The target is a DUF433 domain-containing protein: MKKIIKVTSQGISLDQFIIWAVAEKIGILNQPVDDPAFLGITYRSGASGMRVPVLQGTGLRVQTVVIANQQWGLSVPQIADEYNLSENQVHEALAFYVAHSQEIDRAIAAEQAFESHHV

The starting antibody Fv, numbered sequentially along each chain (H: heavy, L: light; target residues unprefixed), is: VH: EVQLVQSGAEVKKPGDSLKISCKGSGYDFTRGFIGWVRQKPGKGLEWMGIILIRHDITRYSPSSLGQVSISVDKSISTAYLQWSSLKASDTAMYYCARVPIDPDEDTFSGAYDYWGQGTLVTVSS VL: QSVLTQPPSVSAAPGQKVTISCSGSNSNFRYSFVSWYQQLPETAPKLLIYENNKRPSGIPDRFSGSKSGTSATLGITGLQTGDEADYYCGTLDLSSGRTVFGTGTKVTVL

The predicted pose of the binder on its target:
């Protein structure tokens, strides 16, 4: 995307717009795929249509487990009890987070309200 | 059948204390959240706060923090909203509502699926 | 303070379609699920739509939801006199439990 050819001072050329549109489409086609190291994790469509990691066999997002642990302060056994999961499922979600922290941190941040800056 | 039944209407004076209740039935009340939402006369819905019942963890809106207290008695499946000193501006309808936890539907989808009938609080001199 | 903007009112005759918009002023709305609530006169709100476009059991399919970018829409087809109510959109921030409701839209059946 940042490789867009600089256009004249009058604006974006048709060629530059096409390059940008193709680059965006390639990004959509390169959505995350299952990580073979984490058989209990797969992907589903999130609120924006982008794919997000979930616990296999559930609709529960990995980020929901991460938020419960980090923001609500719940332990692994507490999360398992609250969400009706095995502790192994919770451990796998948190291990996936460690391996994919940038992806998950971006997803969490994208959903947070910016008005929290006005404390 | 899921139900949230709230305590009856209250007529109070400024400075009075008040505790209103929200009793849940038809589901495991200790699982998930109860949120409190107020609606001042002629106005829209305003979120006040939320409690994660089983772990007794509360969060408040900036306007509610330090002004009200949210609590729960798990033994009787009842959540509470409490003021130590009411103001005339606290005149409103107060609703409790459930945010469910369901791993198949992702419980943090942002929905209050069942609501109490409301408790009207009138604070006048 | 976050605000979800809705038109103050819409109206139509019985049998017609109305749409109600809900727009957020910040980027987090794009990535948040939207819910919709109906508040009939002198009653509590009732959930109509969750996760942008899903209906809970018992909500007729003439109620529909959609979301695109920074805007969400509630559609009501086959408008009935019993649909005369206030309608609110809402989002919940998973990290804080904070909910932001829309400004509300009064639907009038002519």
């Amino acid at each position: 995307m940042k490789k867009i050819i600089k256009v004249t001072s009058q604006g974006i050329s048709l060629d530059q717009f096409i390059i940008w549109a193709v680059a965006e489409k390639i990004g959509i086609l390169n959505q995350p795929v299952d990580d073979p190291a984490f058989l209990g994790i797969t992907y589903r469509s999130g609120a924006s249509g982008m794919r997000v990691p979930v616990l296999q066999g559930t609709g529960l997002r990995v980020q929901t487990v991460v938020i419960a642990n980090q923001q609500w302060g719940l332990s692994v056994p507490q999360i398992a009890d609250e969400y009706n999961l095995s502790e192994n499922q919770v451990h796998e979600a948190l291990a996936f987070y460690v391996a994919h922290s940038q992806e998950i941190d971006r997803a969490i941040a994208a959903e947070q309200a910016f008005e929290s800056h006005h404390v | 059948e899921v139900q949230l039944v709230q305590s009856g209407a209250e007529v109070k004076k400024p400075g009075d204390s008040l505790k209103i209740s929200c009793k849940g039935s038809g589901y495991d009340f200790t699982r998930g959240f109860i949120g409190w939402v107020r609606q001042k006369p002629g106005k829209g819905l305003e979120w006040m706060g939320i409690i994660l019942i089983r772990h007794d963890i509360t969060r408040y809106s900036p306007s509610s923090l330090g002004q009200v207290s949210i609590s729960v008695d798990k033994s009787i499946s009842t959540a509470y909203l409490q003021w130590s000193s009411l103001k005339a501006s606290d005149t409103a309808m107060y609703y409790c509502a459930r945010v469910p936890i369901d791993p198949d539907e992702d419980t943090f989808s942002g929905a209050y699926d069942y609501w109490g009938q409301g408790t009207l609080v009138t604070v006048s001199s | 303070q976050s605000v979800l903007t809705q038109p103050p009112s819409v109206s139509a005759a019985p049998g017609q379609k109305v749409t109600i918009s809900c727009s957020g002023s910040n980027s987090n709305f794009r990535y948040s699920f939207v819910s919709w609530y109906q508040q009939l006169p002198e009653t509590a709100p009732k959930l109509l739509i969750y996760e942008n476009n899903k209906r809970p059991s018992g909500i007729p399919d003439r109620f529909s939801g959609s979301k695109s970018g920074t805007s969400a829409t509630l559609g009501i087809t086959g408008l009935q006199t019993g649909d005369e109510a206030d309608y609110y959109c809402g989002t919940l921030d998973l990290s804080s439990g904070r909910t932001v409701f829309g400004t509300g839209t009064k639907v009038t059946v002519l």

All structures and effects on binding are computed rather than measured.

Problem: H:Ile50 in CDR-H2 grazes Trp72, and H:Phe108 in CDR-H3 rests against Thr64. What do H:I50V and H:F108A do?

Solution: Computed binding is about level, so the starting design remains the incumbent, the best so far. H:Val50 still grazes Trp72, while H:Ala108 loses contact, suggesting the ring is dispensable.

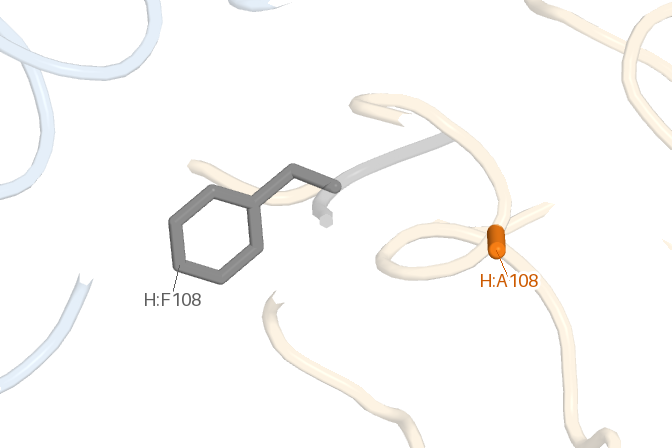
H:F108A is overlaid on the mutant's pose, old side chain gray and new orange, with no target residue (otherwise blue) near enough to draw. Throughout, dashed lines are the polar contacts of just the one model drawn; a bond that most other predictions lack is treated as absent in the text.

Problem: H:Ile101 in CDR-H3 touches Glu82 and Tyr83. L:Leu94 in CDR-L3 meets Ile67, and its backbone hydrogen-bonds to Trp72. How do H:I101Q and L:L94F fare?

Solution: The mutant greatly underperforms in silico and is dropped. It cannot be placed reliably; phenylalanine may crowd the target's helices, but neither mutation is tested alone.

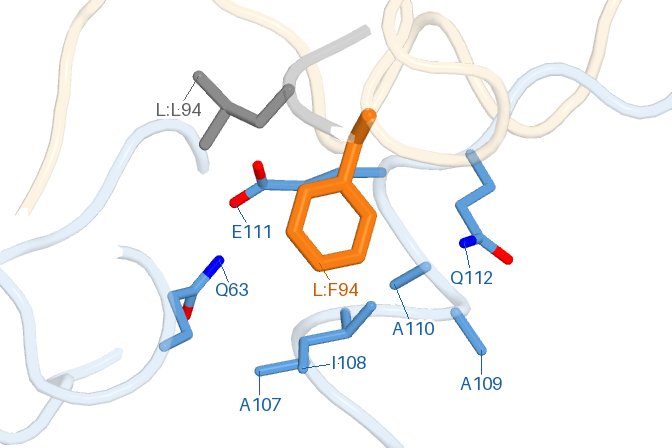
L:L94F is overlaid on the incumbent's pose, near Gln63, Ile108 and Glu111.

Problem: H:Ile57 in CDR-H2 lies against Trp72, which L:Gly97 in CDR-L3 just reaches. What follows from H:I57L with L:G97W?

Solution: Computed binding goes down sharply, and the incumbent stays. No dependable pose emerges, perhaps because a second indole cannot fit beside Trp72.

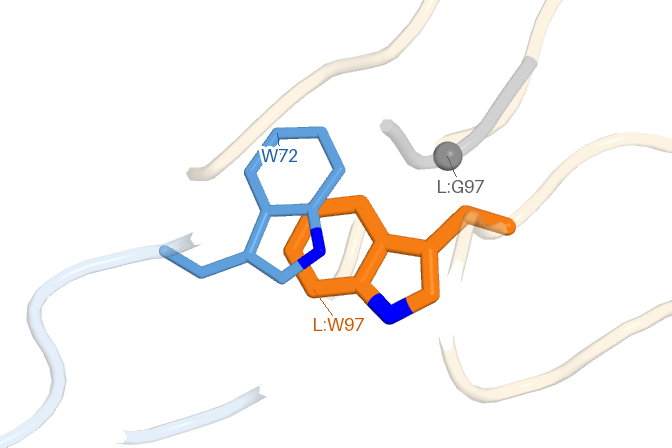
L:G97W is shown with Trp72.

Problem: L:Asn26 in CDR-L1 brushes Glu115, and L:Val100 in CDR-L3 has no stable contact. Do L:N26M and L:V100R matter?

Solution: Predicted binding hardly moves, and neither is kept. L:Met26 lacks a partner, while L:Arg100 forms a salt bridge with Glu115. Contacts lost at Gln112 may offset that gain.

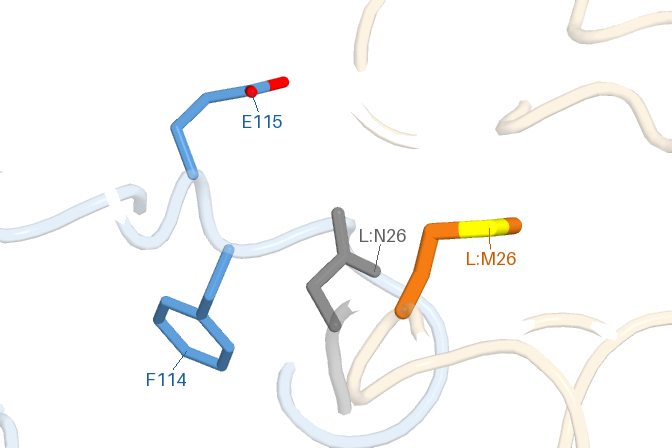
L:N26M is shown with Phe114 and Glu115.

Problem: L:Tyr31 in CDR-L1 contacts Ser48, Ala110 and Glu111, while L:Ser96 in CDR-L3 skims Trp72. What about L:Y31F with L:S96Y?

Solution: The pair is predicted to diminish binding greatly and is discarded. The pose is uncertain, but the added bulk in CDR-L3 is a plausible cause.

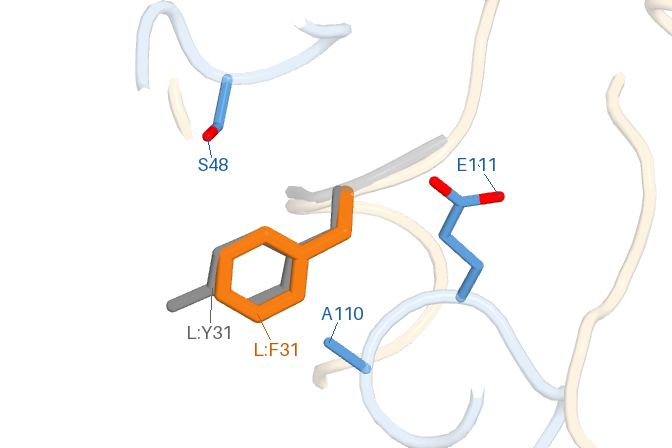
L:Y31F is overlaid on the incumbent's pose, beside Ser48, Ala110 and Glu111.

Problem: In CDR-H3, H:Pro103 makes backbone hydrogen bonds with Gly59 and Leu60, and H:Phe108 touches Thr64. What do H:P103F and H:F108M bring?

Solution: Computed binding falls steeply, so neither stays. No trustworthy complex results; losing proline's rigidity may disturb the backbone pairing.

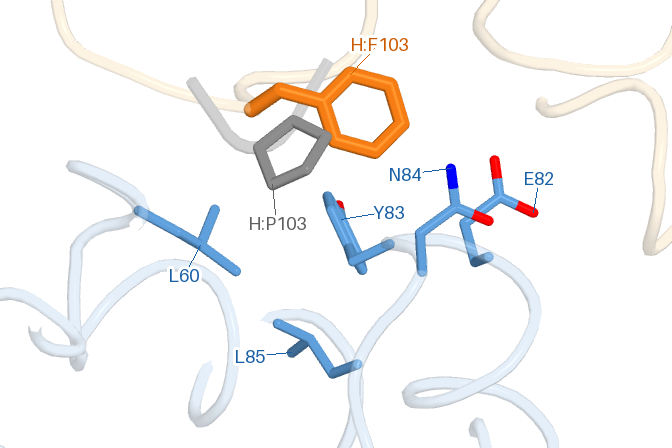
H:P103F is shown with Leu60, Tyr83 and Leu85.

Problem: H:Arg59 in CDR-H2 hydrogen-bonds to the Gln71 backbone and leans on Trp72, while H:Phe108 meets Thr64. How does H:R59Y with H:F108N compare?

Solution: It underperforms heavily in silico and is rejected. Its placement is unresolved. Since alanine was tolerated at H:108, losing the arginine seems the likelier cause.

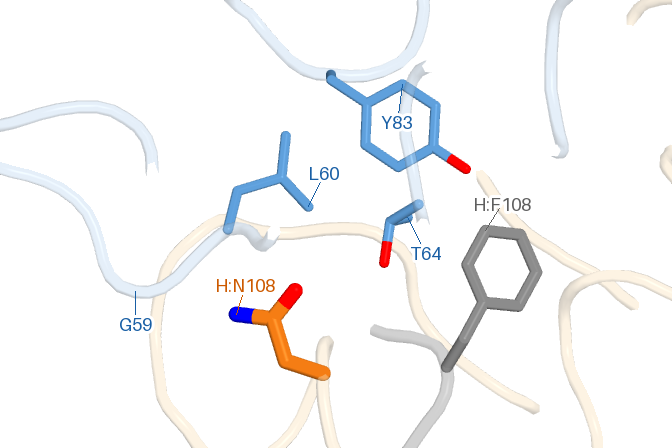
H:F108N is overlaid on the incumbent's pose, near Leu60, Thr64 and Tyr83.

Problem: H:His55 in CDR-H2 touches Leu74 and Gln78 and hydrogen-bonds to Glu82. L:Phe33 in CDR-L1 covers Gly46 and Ala47. What happens with H:H55Y and L:F33E?

Solution: Computed binding goes far down, and the incumbent stands. No pose is convincing. Tyrosine may fit histidine's niche poorly, or glutamate may bury a charge.

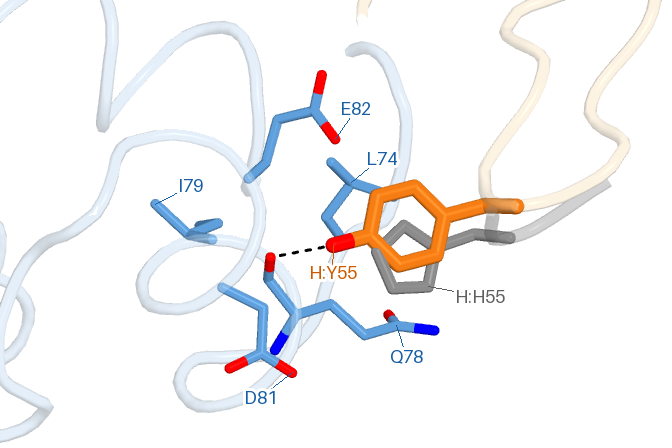
H:H55Y is shown with Leu74, Gln78 and Glu82.

Problem: In CDR-L3, L:Asp93 contacts Gln112 and L:Gly97 grazes Trp72. What do L:D93G and L:G97L do?

Solution: They are predicted to boost binding, and this mutant becomes the incumbent. L:Leu97 settles against Trp72, while L:Gly93 only brushes Glu111 and Glu115. Leucine may supply hydrophobic contact where tryptophan was too large, though removing an aspartate near two glutamates could also help.

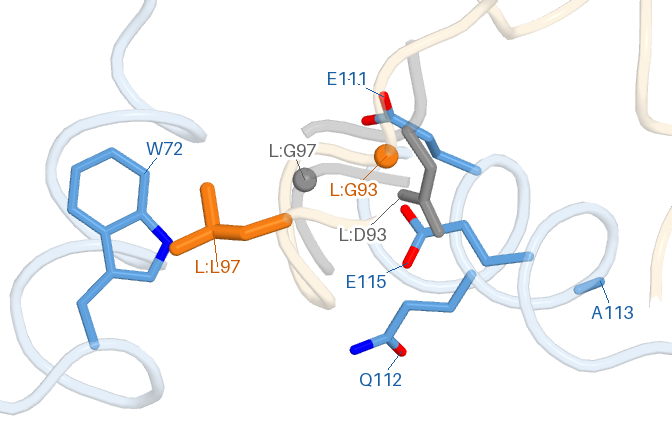
L:D93G and L:G97L are shown with Trp72, Glu111, Gln112 and Glu115.

Problem: H:Ile101 touches Glu82 and Tyr83, whereas L:Arg55 in CDR-L2 has no lasting contact. How do H:I101N and L:R55Y fare?

Solution: The mutant roughly ties in silico and is not adopted. H:Asn101 hydrogen-bonds to both residues, and L:Tyr55 remains unengaged. Losing the bond between the H:Gly32 backbone and Glu82 may cancel the gain.

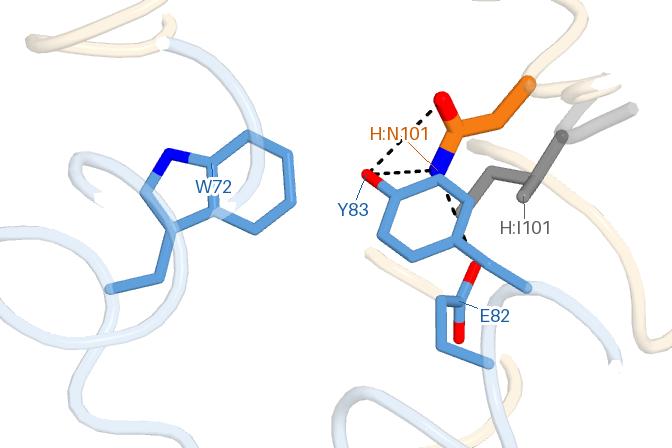
H:I101N is shown with Trp72, Glu82 and Tyr83.

Problem: H:Arg59 bonds to the Gln71 backbone, and L:Phe33 lies over Gly46 and Ala47. What comes of H:R59V with L:F33H?

Solution: Computed binding drops steeply, and both are discarded. There is no reliable pose to interpret. Both positions figured in earlier losses, suggesting sensitivity, though always alongside another mutation.

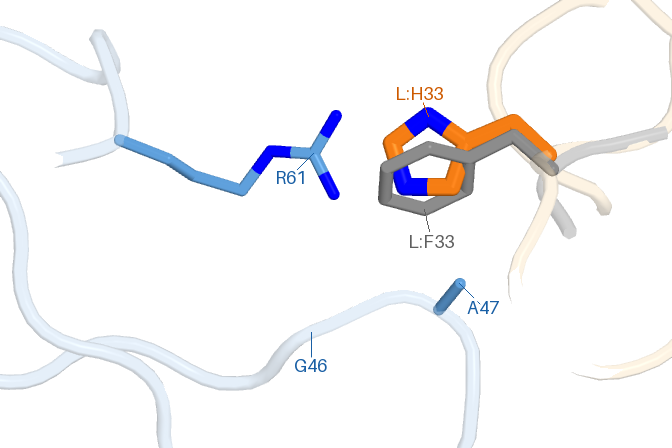
L:F33H is overlaid on the incumbent's pose, near Gly46, Ala47 and Arg61.

Problem: H:Arg54 in CDR-H2 forms a salt bridge with Asp81, while H:Pro103 pairs with the Gly59 backbone and touches Tyr83. What do H:R54V and H:P103G change?

Solution: They are predicted to diminish binding greatly, so the incumbent holds. H:Val54 merely skims Glu82, and H:Gly103 disengages. The lost charge pair and a floppier loop could each contribute.

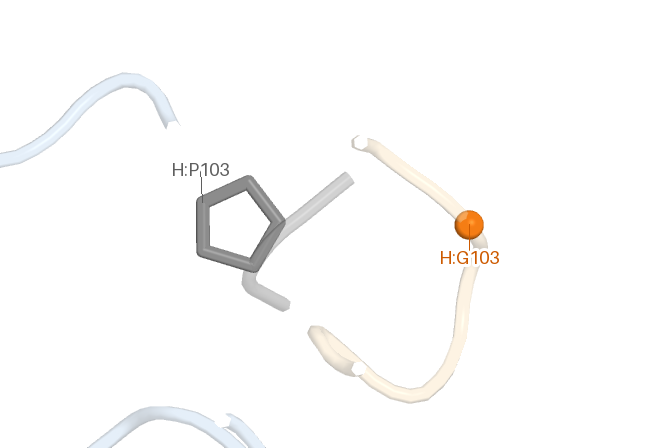
H:P103G is overlaid on the mutant's pose, with no target residue in drawing range.

Problem: In CDR-L3, L:Leu94 contacts Gln63, Thr64 and Ile67, its backbone bonding to Trp72, Glu111 and Glu115. L:Ser95 hydrogen-bonds to Gln71 and Gln112. How does L:L94V with L:S95Q perform?

Solution: It underperforms by a wide margin in silico and is dropped. L:Gln95 reaches broadly, including Ile67, Ile108 and Glu115, but L:Val94 loses Gln63, Thor64 and Glu111. The contacts alone do not explain so large a fall; leucine's reach or serine's small size may matter.

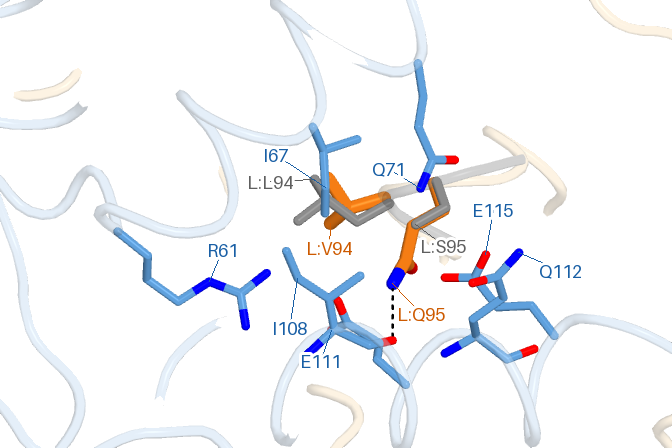
L:S95Q and L:L94V are shown with Ile67, Gln71, Ile108 and Glu115.

Problem: L:Tyr31 touches Ser48 and Ala110, and L:Ser96 hydrogen-bonds to Glu115 through backbone and side chain. What follows from L:Y31F with L:S96K?

Solution: Computed binding goes up, giving a new incumbent. L:Phe31 retains both contacts. L:Lys96 keeps the backbone bond, lies along Glu115 and hydrogen-bonds to Ser116, its charge plausibly suiting this acidic helix. L:Y31F also accompanied L:S96Y, so the contrast probably reflects L:96 or the intervening CDR-L3 mutations.

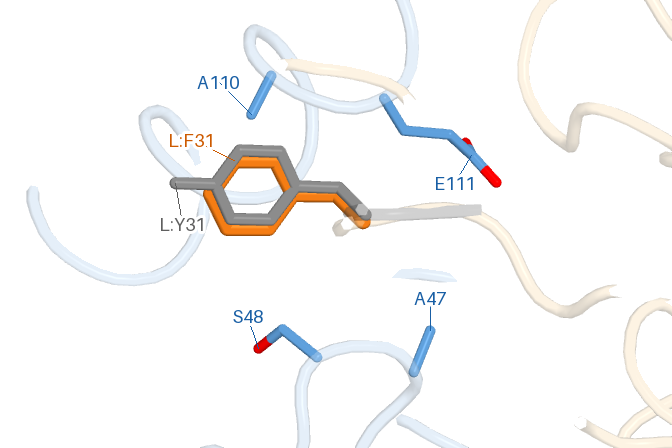
L:Y31F is shown with Ala47, Ser48, Ala110 and Glu111.

Problem: In CDR-H3, H:Ile101 rests on Glu82 and Tyr83, and H:Glu105 has no consistent partner. What do H:I101A and H:E105P do?

Solution: The mutant outperforms the incumbent in silico and replaces it. H:Ala101 preserves both contacts, and H:Pro105 meets Thr58. Proline may stiffen the loop while alanine eases the fit, but their effects are not separated.

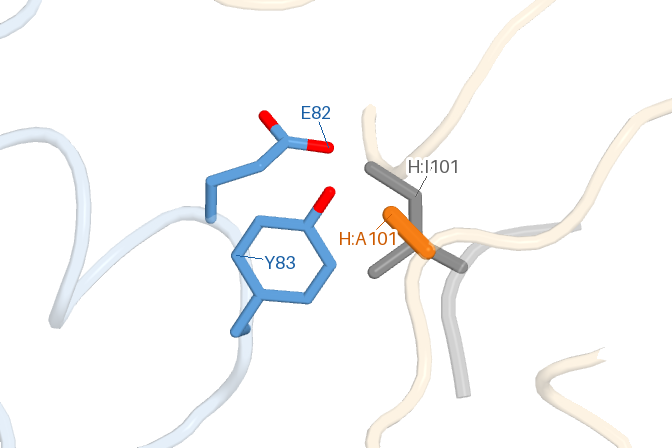
H:I101A is shown with Glu82 and Tyr83.

The best design combines H:I101A, H:E105P, L:Y31F, L:D93G, L:S96K and L:G97L, has a confidently modelled interface, and far outperforms the start in silico: VH: EVQLVQSGAEVKKPGDSLKISCKGSGYDFTRGFIGWVRQKPGKGLEWMGIILIRHDITRYSPSSLGQVSISVDKSISTAYLQWSSLKASDTAMYYCARVPADPDPDTFSGAYDYWGQGTLVTVSS VL: QSVLTQPPSVSAAPGQKVTISCSGSNSNFRFSFVSWYQQLPETAPKLLIYENNKRPSGIPDRFSGSKSGTSATLGITGLQTGDEADYYCGTLGLSKLRTVFGTGTKVTVL

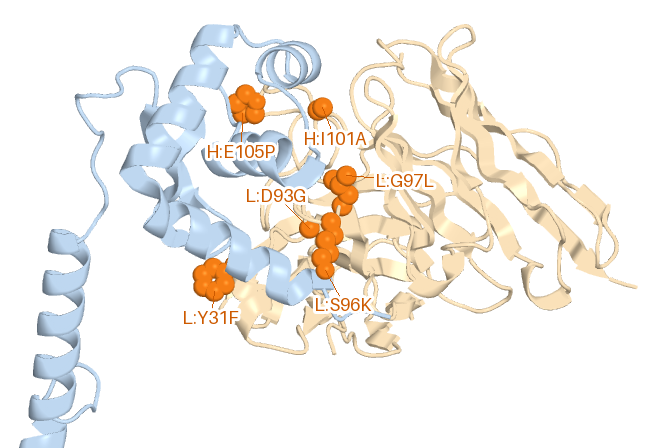
The final complex shows the target in pale blue and the binder in pale orange, with mutated side chains as orange spheres.

For this target, the predictions favor hydrophobic cover around Trp72, supplied by H:Phe33, H:Leu52, H:Ile57 and L:Leu97, and basic or hydrogen-bonding partners near Asp81 and Glu82, supplied by H:Arg31, H:Arg54 and H:His55. In CDR-L3, they favor glycine at L:93, leucine at L:94 against Ile67, a small serine at L:95 and lysine at L:96 beside Glu115. Aromatic rings at L:31 and L:33 suit the stretch from Gly46 to Ser48, prolines at H:103 and H:105 suit the Thr58 loop, and alanine suffices at H:101.

The predictions disfavor bulky aromatics at L:94, L:96 and L:97, and replacing H:Arg54, H:His55, H:Arg59, H:Pro103 or L:Phe33. Because every mutation came with a partner, each single-position preference remains an inference.